# Mutating a minibinder against a Hyphomonas host attachment family protein

The site on this host attachment family protein from Hyphomonas sp. posed a problem of mixed chemistry. Its largely helical surface interspersed small nonpolar side chains with acids and long, flexible bases. A binder had to cover the nonpolar patches without stranding the neighbouring charges away from water or a partner.

Target sequence: MKLKTGTWVLVADGGRGIIFENEGTAAAPKLKIVRDYDEPHARNSDLGEDKPPRAFSPADGRRASLEGTDLHQVAEDRFINRIAHDLSEAAARNAFRELVVAASPNALGTFRKAARAELSDRVVIWLDKDLTKHPVAGITAAVIKALEDSTSG

Starting design, a 71-residue minibinder: SEEEAELARERIRLIDELLEVLLAELQEHGGPGARSSREFREARSAYERLQDDDSAESFEYARRVLREARQ

Computed backbone of the complex, before any changes:
Amino acid sequence: MKLKTGTWVLVADGGRGIIFENEGTAAAPKLKIVRDYDEPHARNSDLGEDKPPRAFSPADGRRASLEGTDLHQVAEDRFINRIAHDLSEAAARNAFRELVVAASPNALGTFRKAARAELSDRVVIWLDKDLTKHPVAGITAAVIKALEDSTSG
Amino acid sequence: SEEEAELARERIRLIDELLEVLLAELQEHGGPGARSSREFREARSAYERLQDDDSAESFEYARRVLREARQ
């Protein structure tokens, strides 16, 4: 398979998402950012940290730690569901025909559940890799390699 | 179709509201309270159902959970 002109690429983890479009050719790809997501509320807990310190009260710190993990996970789910919805709307507008998805394990799982058949049918490769911290050249190389390793094209 | 687009918008609205209920419960109570645990469990169940299917039953369950959470 090749990275066709007009193909979209999502790279995501639980608090960062970037959507690219290949504005180049398959032989000379050129990923351009279409949308950049950063979820400060999932990582900044101003909403959760406004509560009085008394809400921490148990001497058992394990309970407080578990609650912080749940809050983070729920915020991440909300973030990923928003991205999936935006992509579903873009697909309905025919903004792209094919999608590559690269995400960290938890974000990938949430995204796959949120992506309905119309959107998931456009996904040509699911990469279980967090590429959000890679430069565009690295993302491009990883996507090309994954598509070349796929023989279903 | 416009009907399919409307259902998709409704689904994301319900999911966003259900996840907001979950966030609010976690922030407000910080631990298991009987009433807080029930609202949390129901909102999570409704969210998980909507992740798994688009049935009218799943939409109605989510709406019921949200109405009860607003009381």

All structures and binding outcomes here were computed, and none was measured in an experiment. In the starting model, the binder's first helix ran along the target from D70 to H85, while its third helix approached target D77, K113 and R116. Each candidate carried one binder mutation and was compared with the running best, initially the starting design.

## L19E

The predicted verdict on L19E was strongly detrimental. Binder L19, in the first helix, had rested against target V74, D77 and R78, and with glutamate there the complex could not be modelled with confidence. Putting a carboxylate beside a valine and an aspartate probably cost both nonpolar contact and hydration, more than the nearby arginine could repay.

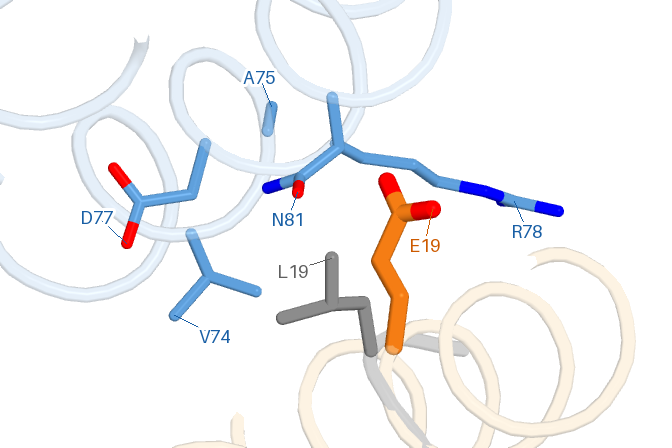
L19E is overlaid on the earlier pose near target V74, D77 and R78, with the old side chain gray, the new one orange and target residues blue. Throughout, dashed lines are the polar contacts of just the one model drawn; a bond that most other predictions lack is treated as absent in the text.

## E20H

With E20H installed, the binder was expected to bind about as well as before. The first-helix glutamate had lain against target R78, and histidine kept that contact while adding a hydrogen bond. Either polar side chain seemed an adequate neighbour for the arginine. The mutation was not kept.

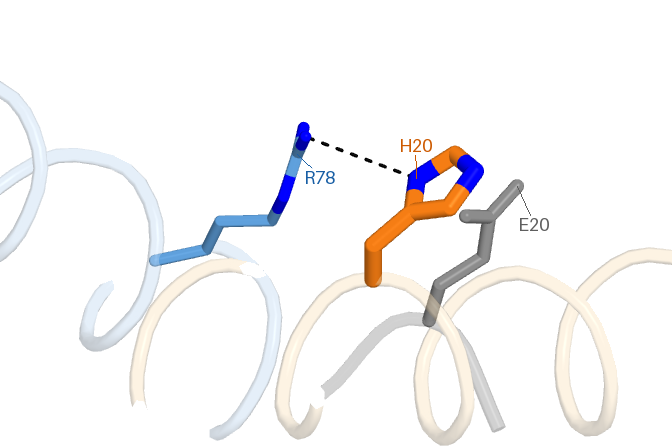
E20H is shown beside target R78.

## I15A

The model indicated that I15A weakened the interface. Binder I15 had leaned on target N81 from the first helix, and the alanine candidate had no reliable pose. A methyl group presumably could not fill the space that isoleucine had occupied, even though the partner was polar.

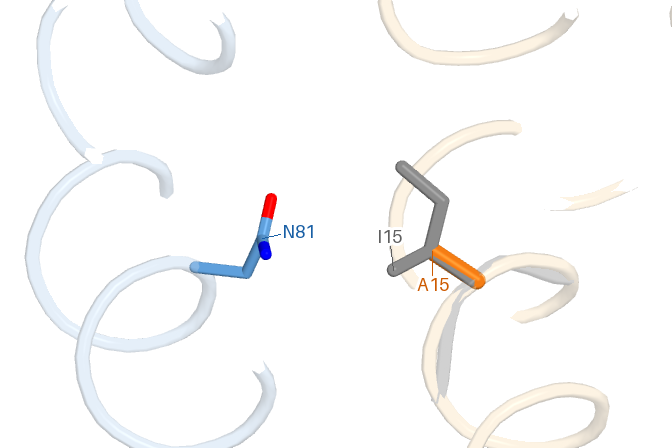
I15A is overlaid on the earlier pose beside target N81.

## H29M

As a variant of the running best, H29M was predicted to be an equally effective binder. Neither histidine nor methionine made steady contact with the target from this position at the end of the first helix. Elsewhere, binder L26 gained target V74, and binder L19 traded V74 for N81, with no evident net benefit. Histidine stayed.

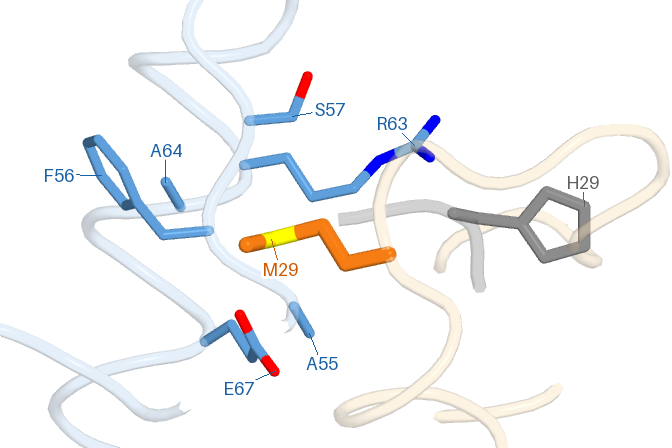
H29M is shown with nearby target residues including F56, R63 and E67.

## Q27N

The Q27N variant was a weaker predicted binder than the running best. Binder Q27, late in the first helix, had formed a hydrogen bond involving backbone with target K51. Asparagine offered the same amide on a shorter stem and yielded no dependable pose. Reach may have mattered, although the contacts did not establish that.

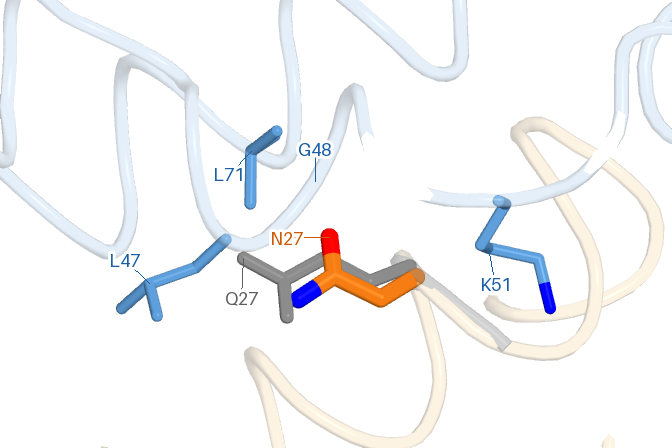
Q27N is overlaid on the earlier pose near target K51 and L71.

## R11T

R11T was computed to be highly detrimental. Binder R11, in the first helix, had lain against R116 in a target loop despite their shared positive charge. Threonine removed that apparent clash, yet no convincing pose emerged. Arginines can stack through their flat guanidinium groups, so the contact may have been worth more than the repulsion cost.

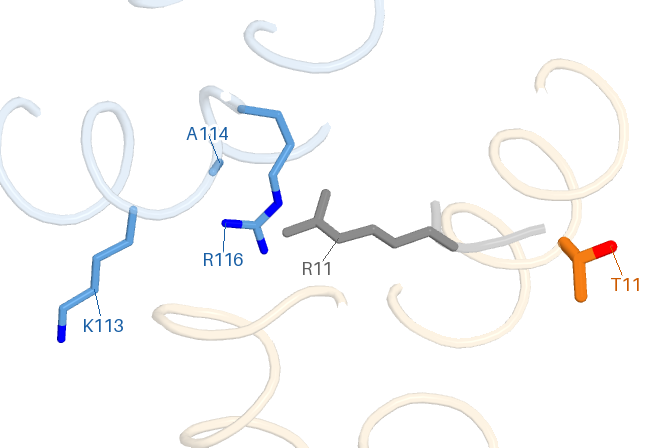
R11T is overlaid on the earlier pose near target K113, A114 and R116.

## R11A

With R11A installed, the binder was predicted to be far inferior. The arginine's contact with target R116 again gave way to an uncertain pose. Because alanine suits helices well, threonine's poor helix propensity was unlikely to be the whole explanation for the previous result. The loss of arginine itself was the common factor.

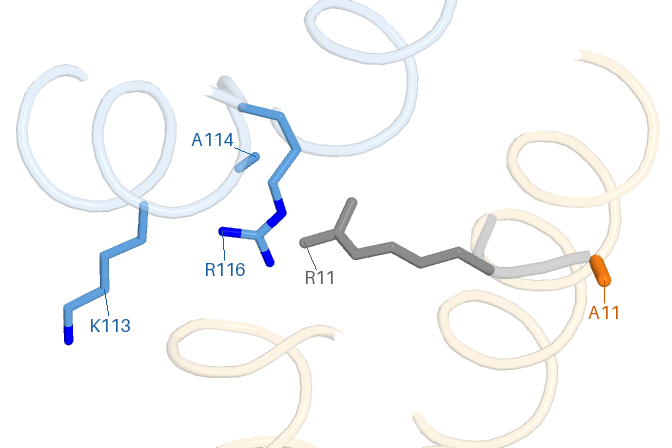
R11A is overlaid on the earlier pose beside target R116 and nearby K113 and A114.

## R11Q

According to the model, R11Q greatly weakened the interface. Glutamine retained some length and could donate hydrogen bonds, but this candidate could not be placed reliably either. The surface around target R116 seemed to need arginine's full reach or its guanidinium group, so binder R11 remained.

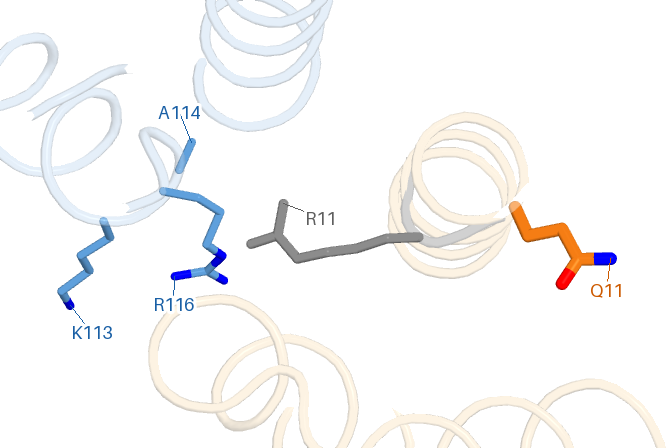
R11Q is overlaid on the earlier pose alongside target K113, A114 and R116.

## Q51M

As a variant of the running best, Q51M was a much stronger binder in the prediction. Binder Q51, in the third helix, had touched target K113 and made a backbone hydrogen bond with R116. Methionine preserved both interactions and also reached target T110, while binder L26 gained target V74. A flexible nonpolar side chain probably suited the threonine's methyl group and the lysine's hydrocarbon stem better than an amide did. This candidate became the running best.

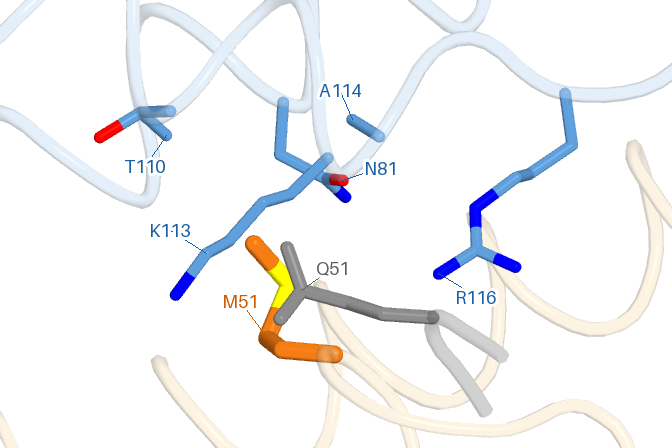
Q51M is shown among target T110, K113, A114 and R116.

## H29M

Added to the design carrying M51, H29M gave a weaker predicted binder than the running best. Where histidine had made no steady contact, methionine only grazed target R63, and the pose moved. Binder L26 exchanged target D70 for S65, binder F40 met target L66, and binder R11 gained a hydrogen bond to the backbone of target A114. These changes did not clearly explain the decline, but a mutation that had been neutral in one background was unfavourable in another. It was discarded.

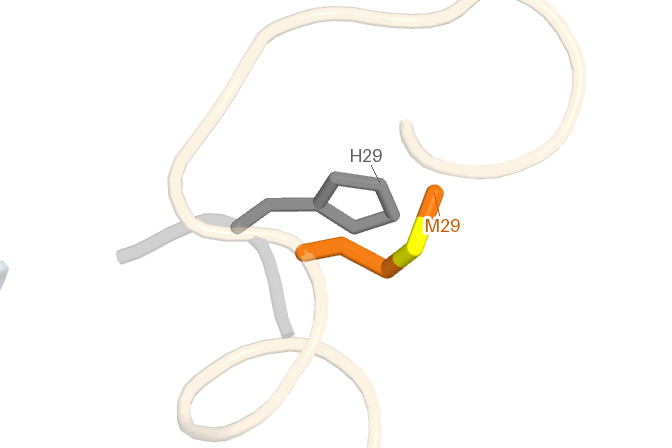
H29M is shown with the old binder overlaid on the new pose and no target residue close enough to draw.

## G31Q

The computed verdict on G31Q was detrimental. Binder G31, at the start of the second helix, had no steady target contact, and glutamine merely brushed target L66. Binder A8 lost target R116, and binder L19 lost target V74. Glycine may have allowed a backbone geometry between helices that glutamine could not easily adopt.

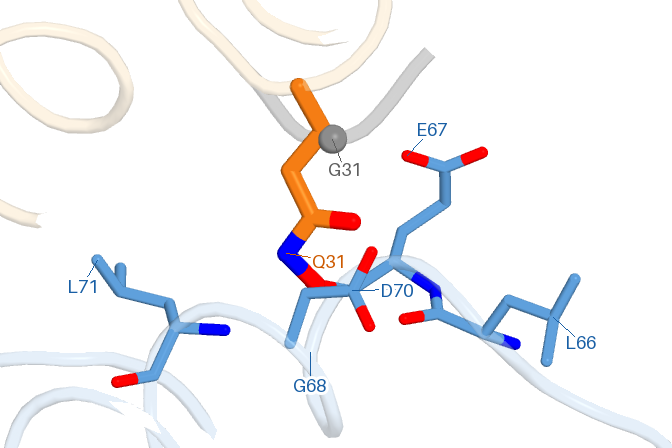
G31Q is shown near target L66, E67, D70 and L71.

## D16E

With D16E installed, the binder was expected to be markedly inferior. From the first helix, aspartate had sat against target R78 and formed salt bridges with R78 and R82. Glutamate kept only the R82 bridge, and binder L19 also lost target V74. The charge was unchanged, suggesting that the extra methylene carried the carboxylate out of position for R78.

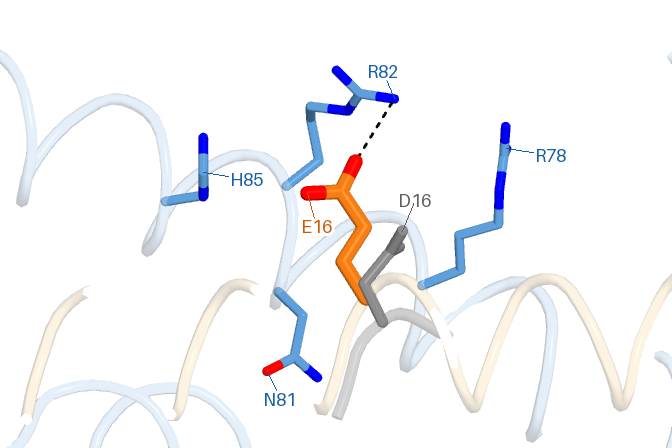
D16E is shown with target R78, N81, R82 and H85.

## D53L

Modelling suggested that D53L weakened the interface. Binder D53, in the loop after the third helix, had only skimmed target R116, and leucine found no steady partner. Binder L19 lost target V74, and binder L26 lost target D70. Removing an acid near an arginine may have hurt, but the local contacts explained little.

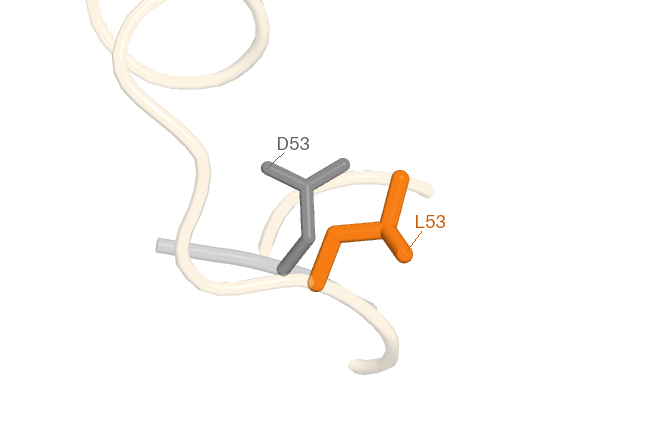
D53L is shown with no target residue close enough to draw.

## A8Y

As a variant of the running best, A8Y was predicted to bind more weakly. Binder A8, early in the first helix, had touched target R116. Tyrosine kept that contact, reached target S88, and hydrogen-bonded to S88 and the backbone of A114 and R116. However, the pose shifted, binder R11 lost target R116, and binder A5 lost target E118. The ring's new bonds apparently did not make up for displacing the arginine contact.

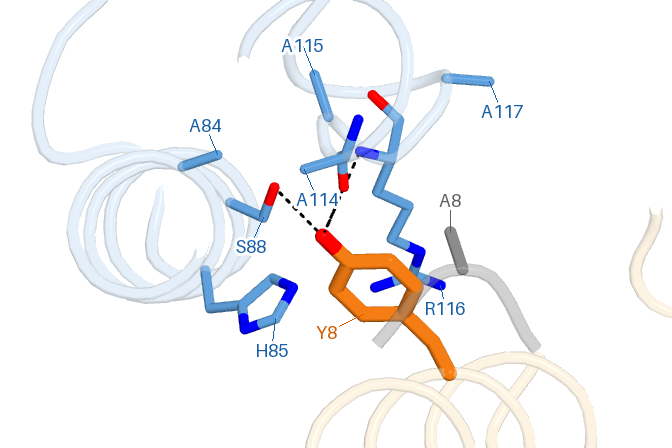
A8Y is shown near target S88, A114 and R116.

## I12F

The I12F variant was a far stronger predicted binder than the running best. Binder I12, in the first helix, had contacted target A84 and H85. Phenylalanine extended that coverage to S88 and A114, and the residue made a backbone hydrogen bond with N81. Binder R9 gained a salt bridge with target E89, and binder R11 a hydrogen bond to the backbone of target A114, although binder A5 and A8 lost contacts. A broad ring plausibly fitted this patch of histidine and small residues better than a branched chain. The mutation joined Q51M in the running best.

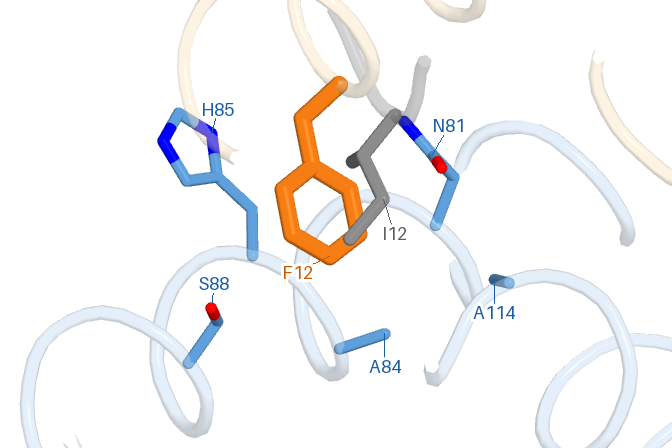
I12F is shown among target N81, A84, H85, S88 and A114.

## R11D

R11D was judged severely detrimental in the prediction. Binder R11 had by now been hydrogen-bonding to the backbone of target K113 and A114 as well as lying against R116. Aspartate offered the complementary charge but produced no trustworthy pose. Like threonine, alanine and glutamine, it lacked arginine's reach and guanidinium group, which appeared to matter more than charge matching.

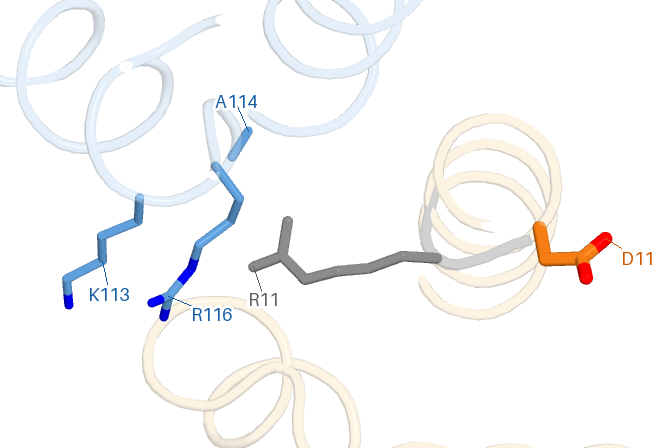
R11D is overlaid on the earlier pose near target K113, A114 and R116.

## L19F

With L19F installed, predicted binding was far poorer. Phenylalanine retained leucine's contacts with target V74, D77 and R78 and added N81, but the binder shifted. Despite some new contacts elsewhere, binder R9 lost its salt bridge with target E89, and binder R11 lost its hydrogen bond to the backbone of target K113. Taken with L19E, this suggested a position that needed a nonpolar side chain of about leucine's size.

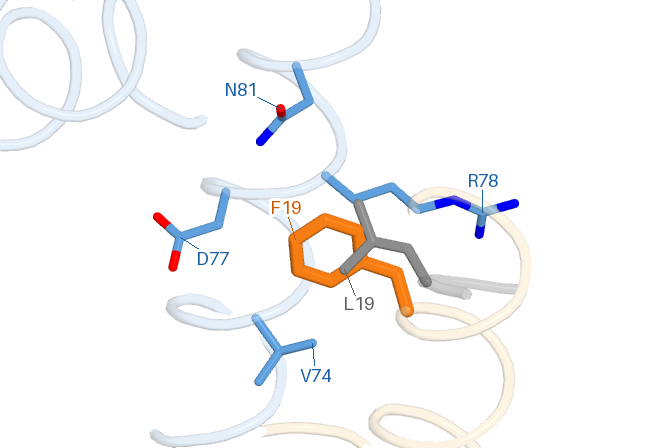
L19F is shown against target V74, D77, R78 and N81.

## F12Y

In the model, F12Y left the strength of the interface essentially intact. Phenylalanine had covered target A84, H85, S88 and A114, whereas tyrosine lay against N81, R82 and H85. Binder Y47 gained a hydrogen bond to target N81, while binder M51 lost target T110 and binder P32 lost target E67. An aromatic ring beside H85 therefore seemed more important than its exact set of neighbours. Phenylalanine was retained.

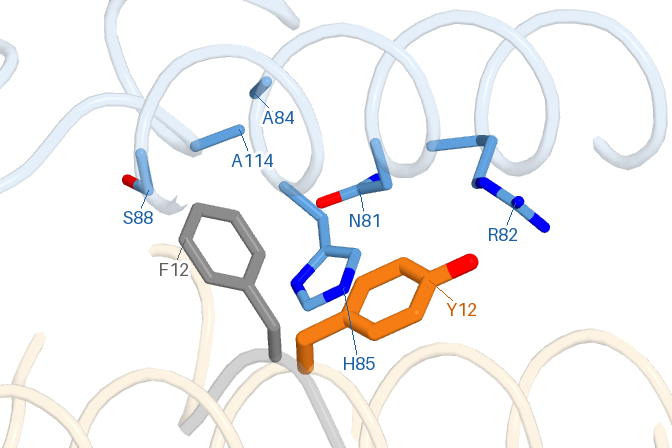
F12Y is shown with target N81, R82, A84, H85, S88 and A114.

## The I12F/Q51M design and what the target favoured

The best design overall was I12F/Q51M. It had a confidently modelled interface and was predicted to bind far better than the starting design.

Final sequence: SEEEAELARERFRLIDELLEVLLAELQEHGGPGARSSREFREARSAYERLMDDDSAESFEYARRVLREARQ

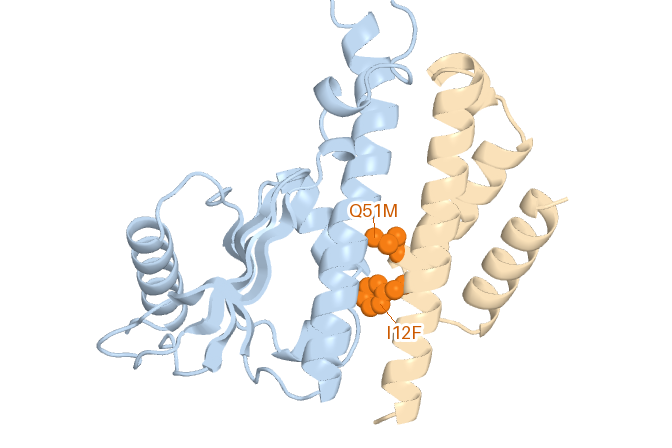
The whole final complex is shown with the target pale blue, the binder pale orange and the side chains that differ from the start as orange spheres.

The predictions favoured a first helix with closely matched side chains: arginine at binder position 11 beside target R116 and the K113 and A114 backbone, phenylalanine or tyrosine at 12 against target H85, and isoleucine over alanine at 15 against target N81. They preferred aspartate at 16 for target R78, leucine at 19 among target V74, D77 and R78, and glutamine over asparagine at 27. Position 20 accepted glutamate or histidine. In the third helix, methionine at 51 suited the surface formed by target T110, K113 and A114. Binder L22, L23 and L26 around target V74, and binder Y47 at target D77, also contributed contacts but were never varied.

The predictions argued against replacing binder R11 to relieve its like-charge pairing, lengthening the acid at 16, placing an acid or a ring at 19, and crowding position 8 with tyrosine. Mutations at peripheral binder positions 29, 31 and 53 brought no benefit. Added nonpolar surface was favoured where it extended an existing contact while leaving the binder's pose in place.